The target is the iron-sulfur cluster assembly protein CyaY from Burkholderiaceae.

Target sequence: MTESEFHERSEAALQALERAVDESDAGVDCSRSGSVLTLELENDTKLIVNTQLPMRQIWVAARSGGYHFAYDESGGRWLDTRDGTELFAAVSRLLSEQGGQAVAL

Starting nanobody, numbered sequentially along the chain: QVQLVESGGGLVQAGGSLRLSCAASGSIFRLNIAGWYRQAPGKQRELVAAIDPRGVAAYADSVKGRFTLSRDNAKNTVYLQMNSLKPEDTAVYYCNVFSPENYWGQGTQVTVSS

Modelled complex:
Amino acid sequence: MTESEFHERSEAALQALERAVDESDAGVDCSRSGSVLTLELENDTKLIVNTQLPMRQIWVAARSGGYHFAYDESGGRWLDTRDGTELFAAVSRLLSEQGGQAVAL
Amino acid sequence: QVQLVESGGGLVQAGGSLRLSCAASGSIFRLNIAGWYRQAPGKQRELVAAIDPRGVAAYADSVKGRFTLSRDNAKNTVYLQMNSLKPEDTAVYYCNVFSPENYWGQGTQVTVSS
């Protein structure tokens, strides 16, 4: 994946996450600064989503640790490099676990 | 609170080498992605190298082949070996841990003279 393709695809993913969070009824505040997306939960904890060009990855930092997603060309989506979980499913799970209420993005 | 302390910066001539260290006050590197960033005067801070919890490292194109990032979880320390240094590598180098608290070190100056 070229640098330009990475920027385009990762930006699309971050924008899609922003829209999904804004449309959810989960009380999650979304803010964006460049390549960094911050999801703040009502319990004053947060998830950080960032893009990492050197690895061609999207990174998610949660209380439980760091998660890494690589682009799957065949499916056109971002998958966890360890277990294959899709990005939105993973973020939904992490928000649900950390916030103590169900979140479906 | 976790604190990150960088060391190993200094003045070096072009073509020389430096080894930067980042020590953490807790066992933060085992679960988290660690990175080195740099900021030259008047420029934005940029990612230079990062290493994940499994020990897989990646590098910015400008330093690939010259810099090596490693970690020692037993010592809660990450290292950046910088070889074949160039004047454009002159910057303040910051250690970072990518976590919800987003920990940063205070920075260490690297100056490469021509």
């Amino acid at each position: 994946m070229t640098e330009s393709e990475f920027h385009e695809r990762s930006e699309a993913a971050l924008q899609a996450l922003e829209r999904a969070v804004d449309e959810s009824d989960a009380g999650v505040d979304c803010s964006r600064s460049g390549s960094v997306l911050t999801l703040e939960l009502e319990n004053d904890t947060k998830l950080i989503v960032n893009t990492q060009l050197p690895m061609r990855q999207i990174w998610v930092a949660a209380r439980s640790g760091g998660y890494h997603f690589a682009y799957d060309e065949s499916g056109g989506r971002w998958l966890d490099t360890r277990d294959g979980t899709e990005l939105f499913a993973a973020v939904s799970r992490l928000l649900s676990e950390q916030g103590g209420q169900a979140v479906a993005l | 609170q976790v604190q990150l302390v960088e060391s190993g910066g200094g003045l070096v001539q072009a073509g020389g080498s430096l080894r930067l260290s980042c020590a953490a006050s807790g066992s933060i590197f085992r679960l988290n992605i660690a990175g080195w960033y740099r900021q030259a005067p008047g420029k934005q801070r940029e990612l230079v190298a990062a290493i994940d919890p499994r020990g897989v490292a990646a590098y910015a194109d400008s330093v690939k082949g010259r810099f090596t990032l490693s970690r020692d979880n037993a010592k809660n320390t990450v290292y950046l070996q910088m070889n074949s240094l160039k004047p454009e590598d002159t910057a303040v180098y910051y250690c970072n841990v990518f976590s919800p608290e987003n920990y940063w070190g205070q920075g260490t100056q690297v100056t490469v003279s021509s």

Every structure and binding outcome here is predicted, and none is measured.

## Variant 1: I33Y and P53S

The binder's I33, in CDR1, rests against target W59 and H68, while P53 in CDR2 makes no steady contact. Is the I33Y/P53S variant predicted to bind more strongly or more weakly than its parent, the starting design?

Result: Much more weakly, with no reliable pose. Tyrosine may be too bulky here, though losing the proline could also matter.

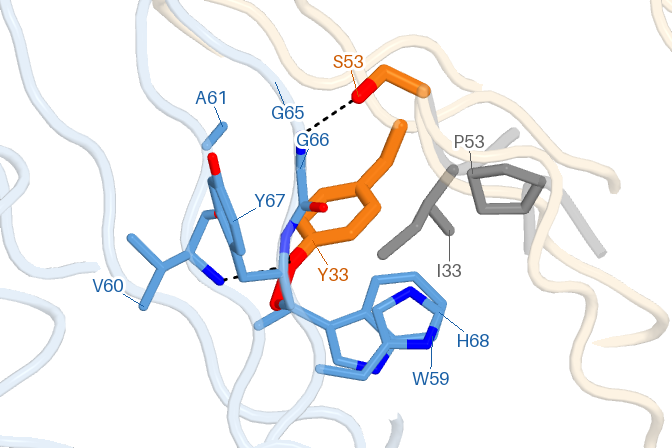
I33Y and P53S near target W59, G66 and H68, with old side chains gray, new ones orange and target residues blue. Each close-up shows one of several predicted models, with close polar atoms joined by dashes; a bond that most other predictions lack is treated as absent in the text.

## Variant 2: P100E

In CDR3, P100 lies against target A61 and A62. If P100E were the only difference from the parent, would predicted binding stay the same?

Result: No, it would decrease. The placement becomes uncertain, perhaps because a flexible, charged glutamate suits these small nonpolar residues poorly.

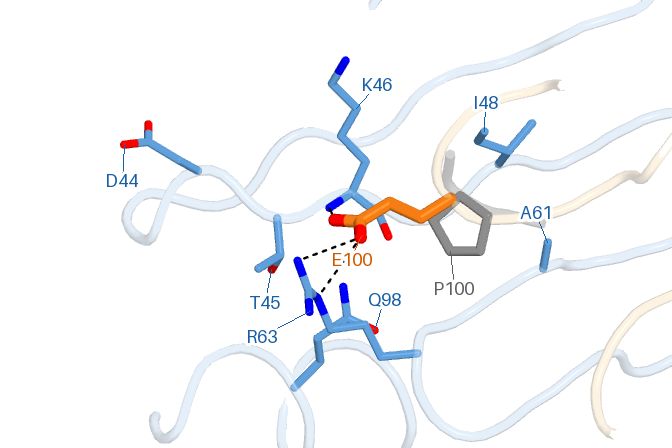
P100E near target K46, I48 and A61.

## Variant 3: I33L

Is any binding benefit predicted from I33L, which rearranges the side chain touching target W59 and H68?

Result: None. It is a liability, and no dependable pose emerges. Leucine matches isoleucine in size and hydrophobicity, so branching probably matters.

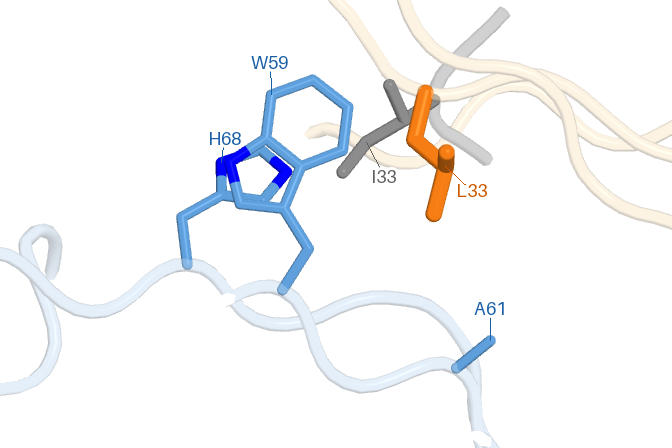
I33L beside target W59, A61 and H68.

## Variant 4: F98L

The CDR3 residue F98 spreads across target strand residues I48, N50, W59, V60 and A61. Is the F98L variant likely to gain or lose affinity?

Result: Likely to lose it. The model cannot settle on a pose, and leucine plausibly covers this patch less well than a flat ring.

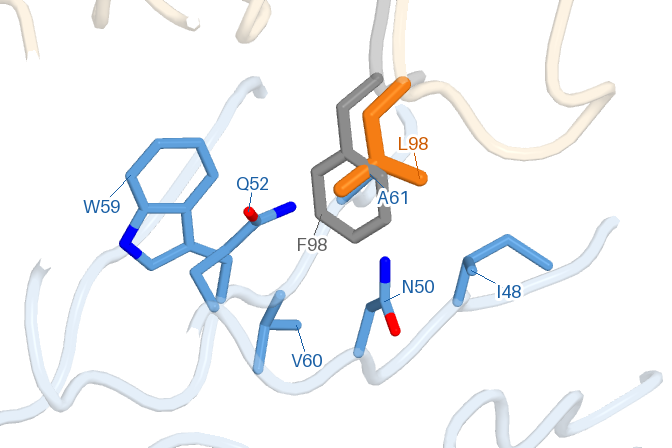
F98L among target I48, N50, W59, V60 and A61.

## Variant 5: D52G and R54Y

In CDR2, D52 grazes target H68, and R54 leans on target R82. Is the D52G/R54Y variant expected to hold the target more tightly?

Result: Seemingly not; its predicted grip loosens greatly, leaving no trustworthy pose. Removing the aspartate may cost a polar partner for target H68, but neither change is isolated.

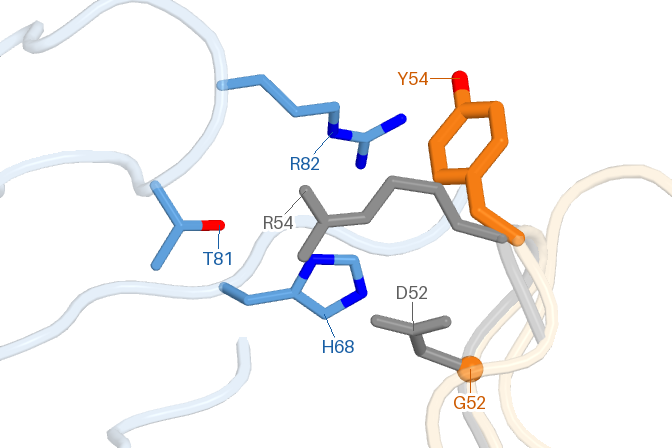
D52G and R54Y near target H68 and R82, with the variant laid onto the parent's pose.

## Variant 6: I33V

I33V trims a carbon from the side chain meeting target W59 and H68. Should we expect a downgrade from the parent?

Result: Yes, a predicted downgrade, with the placement unresolved. Valine keeps isoleucine's branching near the backbone, so reach apparently matters as well as shape.

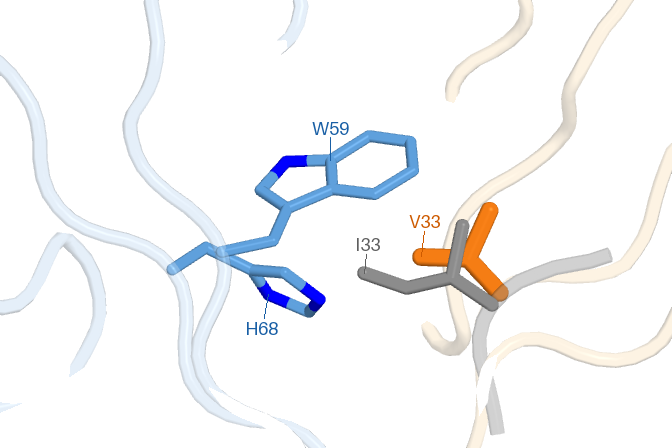
I33V beside target W59 and H68.

## Variant 7: I51D

The binder's I51, in CDR2, has no steady target contact. Is the I51D variant a stronger or weaker binder in the prediction?

Result: Stronger, and it becomes the parent. D51 makes no steady contact either, but neighboring D52 gains a hydrogen bond to target H68 and a salt bridge to target R82, while binder I33 loses touch with H68. The effect looks indirect, possibly a shift in CDR2.

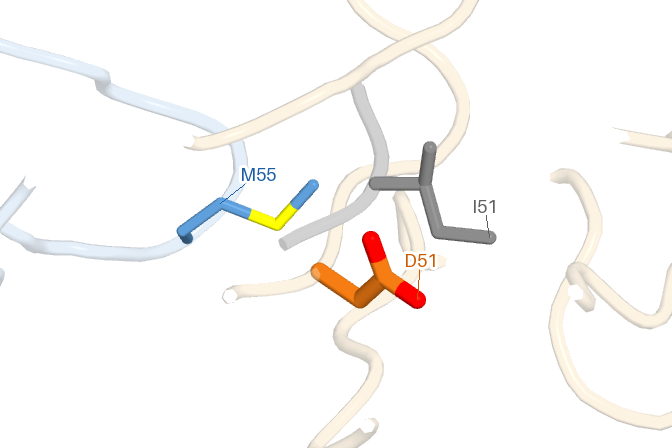
I51D with target M55.

## Variant 8: D52N and Y59F

The binder's D52 now bonds to target H68 and R82, and its Y59 only brushes target M55. With D52N and Y59F as the only differences, would modelled binding stay the same?

Result: No, it would fall sharply, and the pose becomes unreliable. Neutral asparagine cannot form the salt bridge, a plausible cause, though the lost tyrosine hydroxyl may contribute.

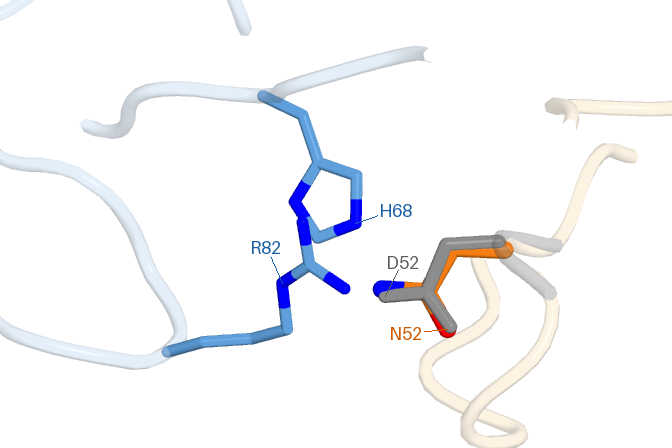
D52N near target H68 and R82, with the variant laid onto the parent's pose.

## Variant 9: R30S and I33M

In CDR1, R30 has no lasting contact, while I33 sits against target W59 and G66. Do R30S and I33M bring any predicted binding benefit?

Result: None. They are a severe liability, and no convincing pose appears. Unbranched methionine may fit poorly where isoleucine sat, although R30S could share the blame.

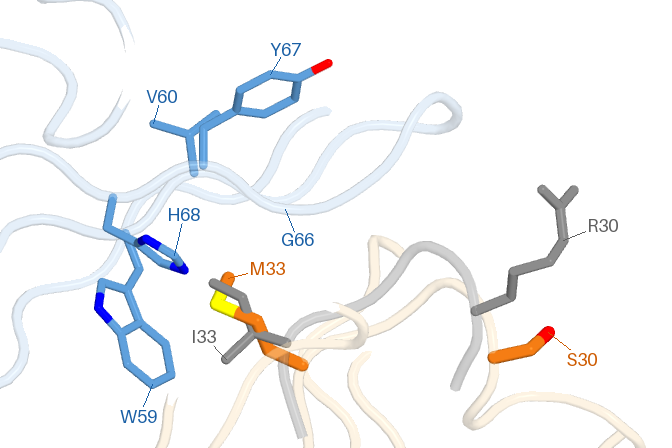
R30S and I33M near target W59, G66 and H68.

## Variant 10: R54L and F98M

The binder's R54 touches target R82 despite their like charges, and F98 covers the target strands from I48 to A61. Is the R54L/F98M variant likely to gain or lose affinity?

Result: Likely to lose a great deal, with no settled pose. Any relief of charge repulsion may be outweighed by losing the ring, but the two effects cannot be separated.

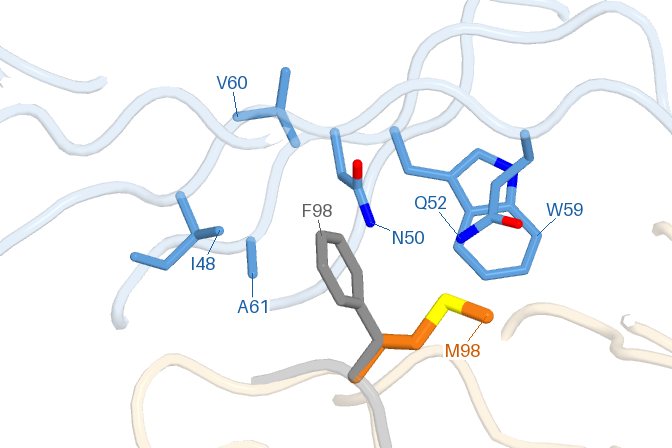
F98M near target I48, N50, W59 and A61, with the variant laid onto the parent's pose.

## Variant 11: P100F

The binder's P100 now meets target K46 as well as A61 and A62. Does the P100F variant hold on more tightly in the model?

Result: Seemingly not; its predicted grip is far looser and its placement uncertain. With glutamate also disfavored, proline's compactness or backbone rigidity seems important.

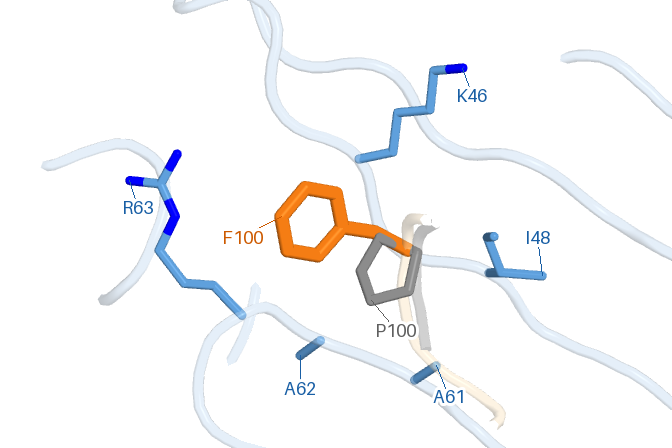
P100F near target K46, A61 and A62.

## Variant 12: L31K and A58F

In CDR1, L31 forms a backbone-to-backbone hydrogen bond with target G66. In CDR2, A58 touches M55 in a target helix. Should the L31K/A58F variant be considered a predicted downgrade?

Result: No, an upgrade, and both changes enter the parent. K31 keeps the backbone bond and adds contact with target loop residue S64, while F58 reaches target M55, Q57 and H68. The longer lysine and broader ring probably cover more surface, though neither is tested alone.

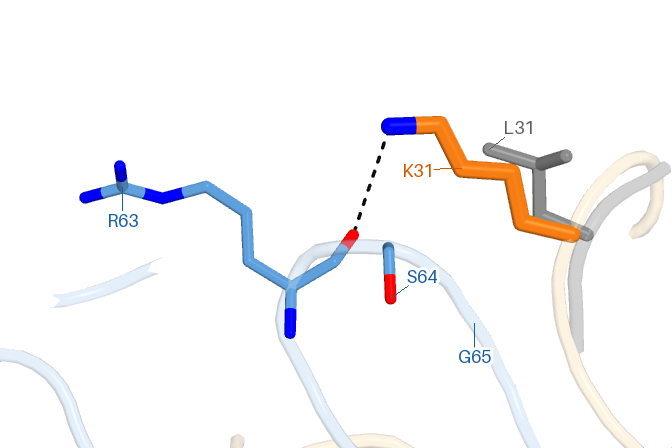
L31K beside target R63, S64 and G65.

## Variant 13: F98V and S99G

The binder's F98 still spans the patch around target W59, and S99 lightly touches target I48 and A61. Is the F98V/S99G variant predicted to be stronger or weaker?

Result: Far weaker, without a credible pose. Valine likely leaves the patch underfilled, and glycine may loosen CDR3.

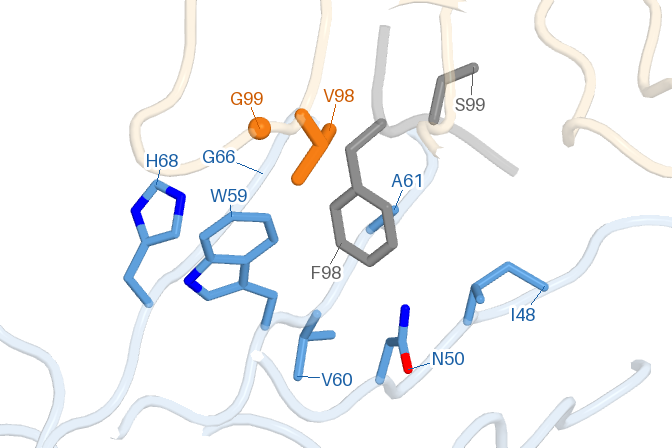
F98V and S99G near target I48, N50, W59 and A61.

## Variant 14: N32F and D52F

The binder's N32 skims target G65 and G66, and D52 hydrogen-bonds to target H68. If N32F and D52F were the only differences, would computed binding hold steady?

Result: No, it would drop steeply. The nanobody adopts a different pose, with F52 against target I48, N50 and W59, and F32 just reaching W59. These new contacts apparently cannot make up for the original arrangement.

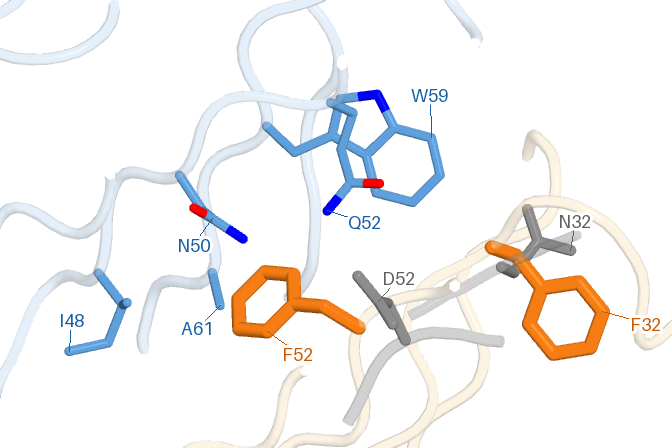
N32F and D52F near target I48, N50 and W59, with the parent laid onto the new pose.

## Variant 15: D52A

Is any binding benefit expected from D52A alone, which removes the carboxylate bonded to target H68?

Result: None. It is a major predicted liability. A52 hardly reaches target H68. Although binder K31 gains target G65, binder L47 loses target M55 and W59, and binder A50 also loses W59. The aspartate's hydrogen bond probably helps seat this whole side of the nanobody.

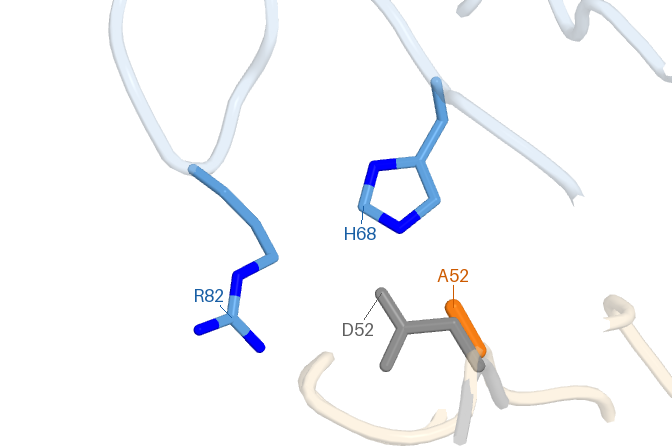
D52A near target H68 and R82.

## Variant 16: A34V and D51I

Neither A34 in CDR1 nor D51 in CDR2 touches the target steadily. Is a variant with A34V and D51I, which restores the original isoleucine, likely to gain or lose affinity?

Result: Likely to gain substantially, and it becomes the parent. Neither new residue makes steady contact, but binder K31 gains target G65 and framework L47 gains target Q52. Better packing within the nanobody is possible, but the contacts do not explain so large a gain. Since I51D helped earlier, the preference at 51 may depend on its surroundings, or A34V may outweigh the reversal.

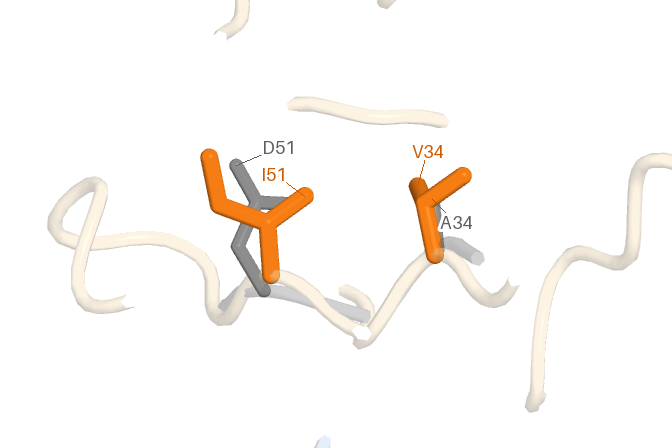
A34V and D51I, with no target residue close enough to draw.

## Variant 17: I33M and F98M

The binder's I33 contacts target W59, G66 and H68, while F98 contacts target I48, N50, W59, V60 and A61. Is the I33M/F98M variant expected to grip more tightly?

Result: Seemingly not; its predicted grip weakens greatly. M33 keeps target W59 and H68 but loses G66, M98 retains only W59, and binder P100 loses target K46. Flexible methionines appear unable to reproduce the original fit.

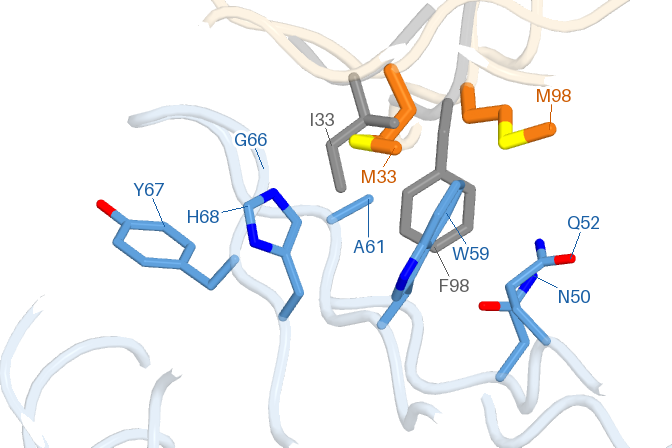
I33M and F98M near target N50, W59, A61, G66 and H68.

## What the predictions favor

The best design is variant 16, carrying L31K, A34V and A58F. It has a confidently modelled interface and is predicted to bind far better than the start.

Final sequence: QVQLVESGGGLVQAGGSLRLSCAASGSIFRKNIVGWYRQAPGKQRELVAAIDPRGVAFYADSVKGRFTLSRDNAKNTVYLQMNSLKPEDTAVYYCNVFSPENYWGQGTQVTVSS

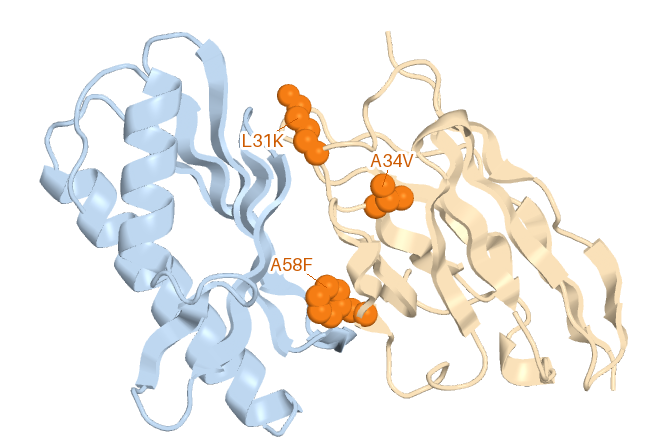
The final complex, with the target pale blue, the binder pale orange and side chains that differ from the start as orange spheres.

The predictions favor shape-matched hydrophobic side chains on the target strands around W59: isoleucine at binder position 33, phenylalanine at 98 and compact proline at 100. Framework L47 and CDR2 A50 also rest on target W59, and binder Y37 hydrogen-bonds to target Q52, though none of these is varied.

Beside this core, the models favor aspartate at binder 52, hydrogen-bonded to target H68. They also favor a pair of changes at the edges: phenylalanine at 58, against target M55, Q57 and H68, and lysine at 31, which bonds to the backbones of target R63 and G66. Behind the interface, valine at 34 and isoleucine at 51 do well together.

The changes to avoid are replacements of binder I33, D52, F98 or P100, even conservative ones, since every variant altering them has weaker predicted binding. Binder R54 stays close to the like-charged target R82, but it is never changed alone, so its value remains open.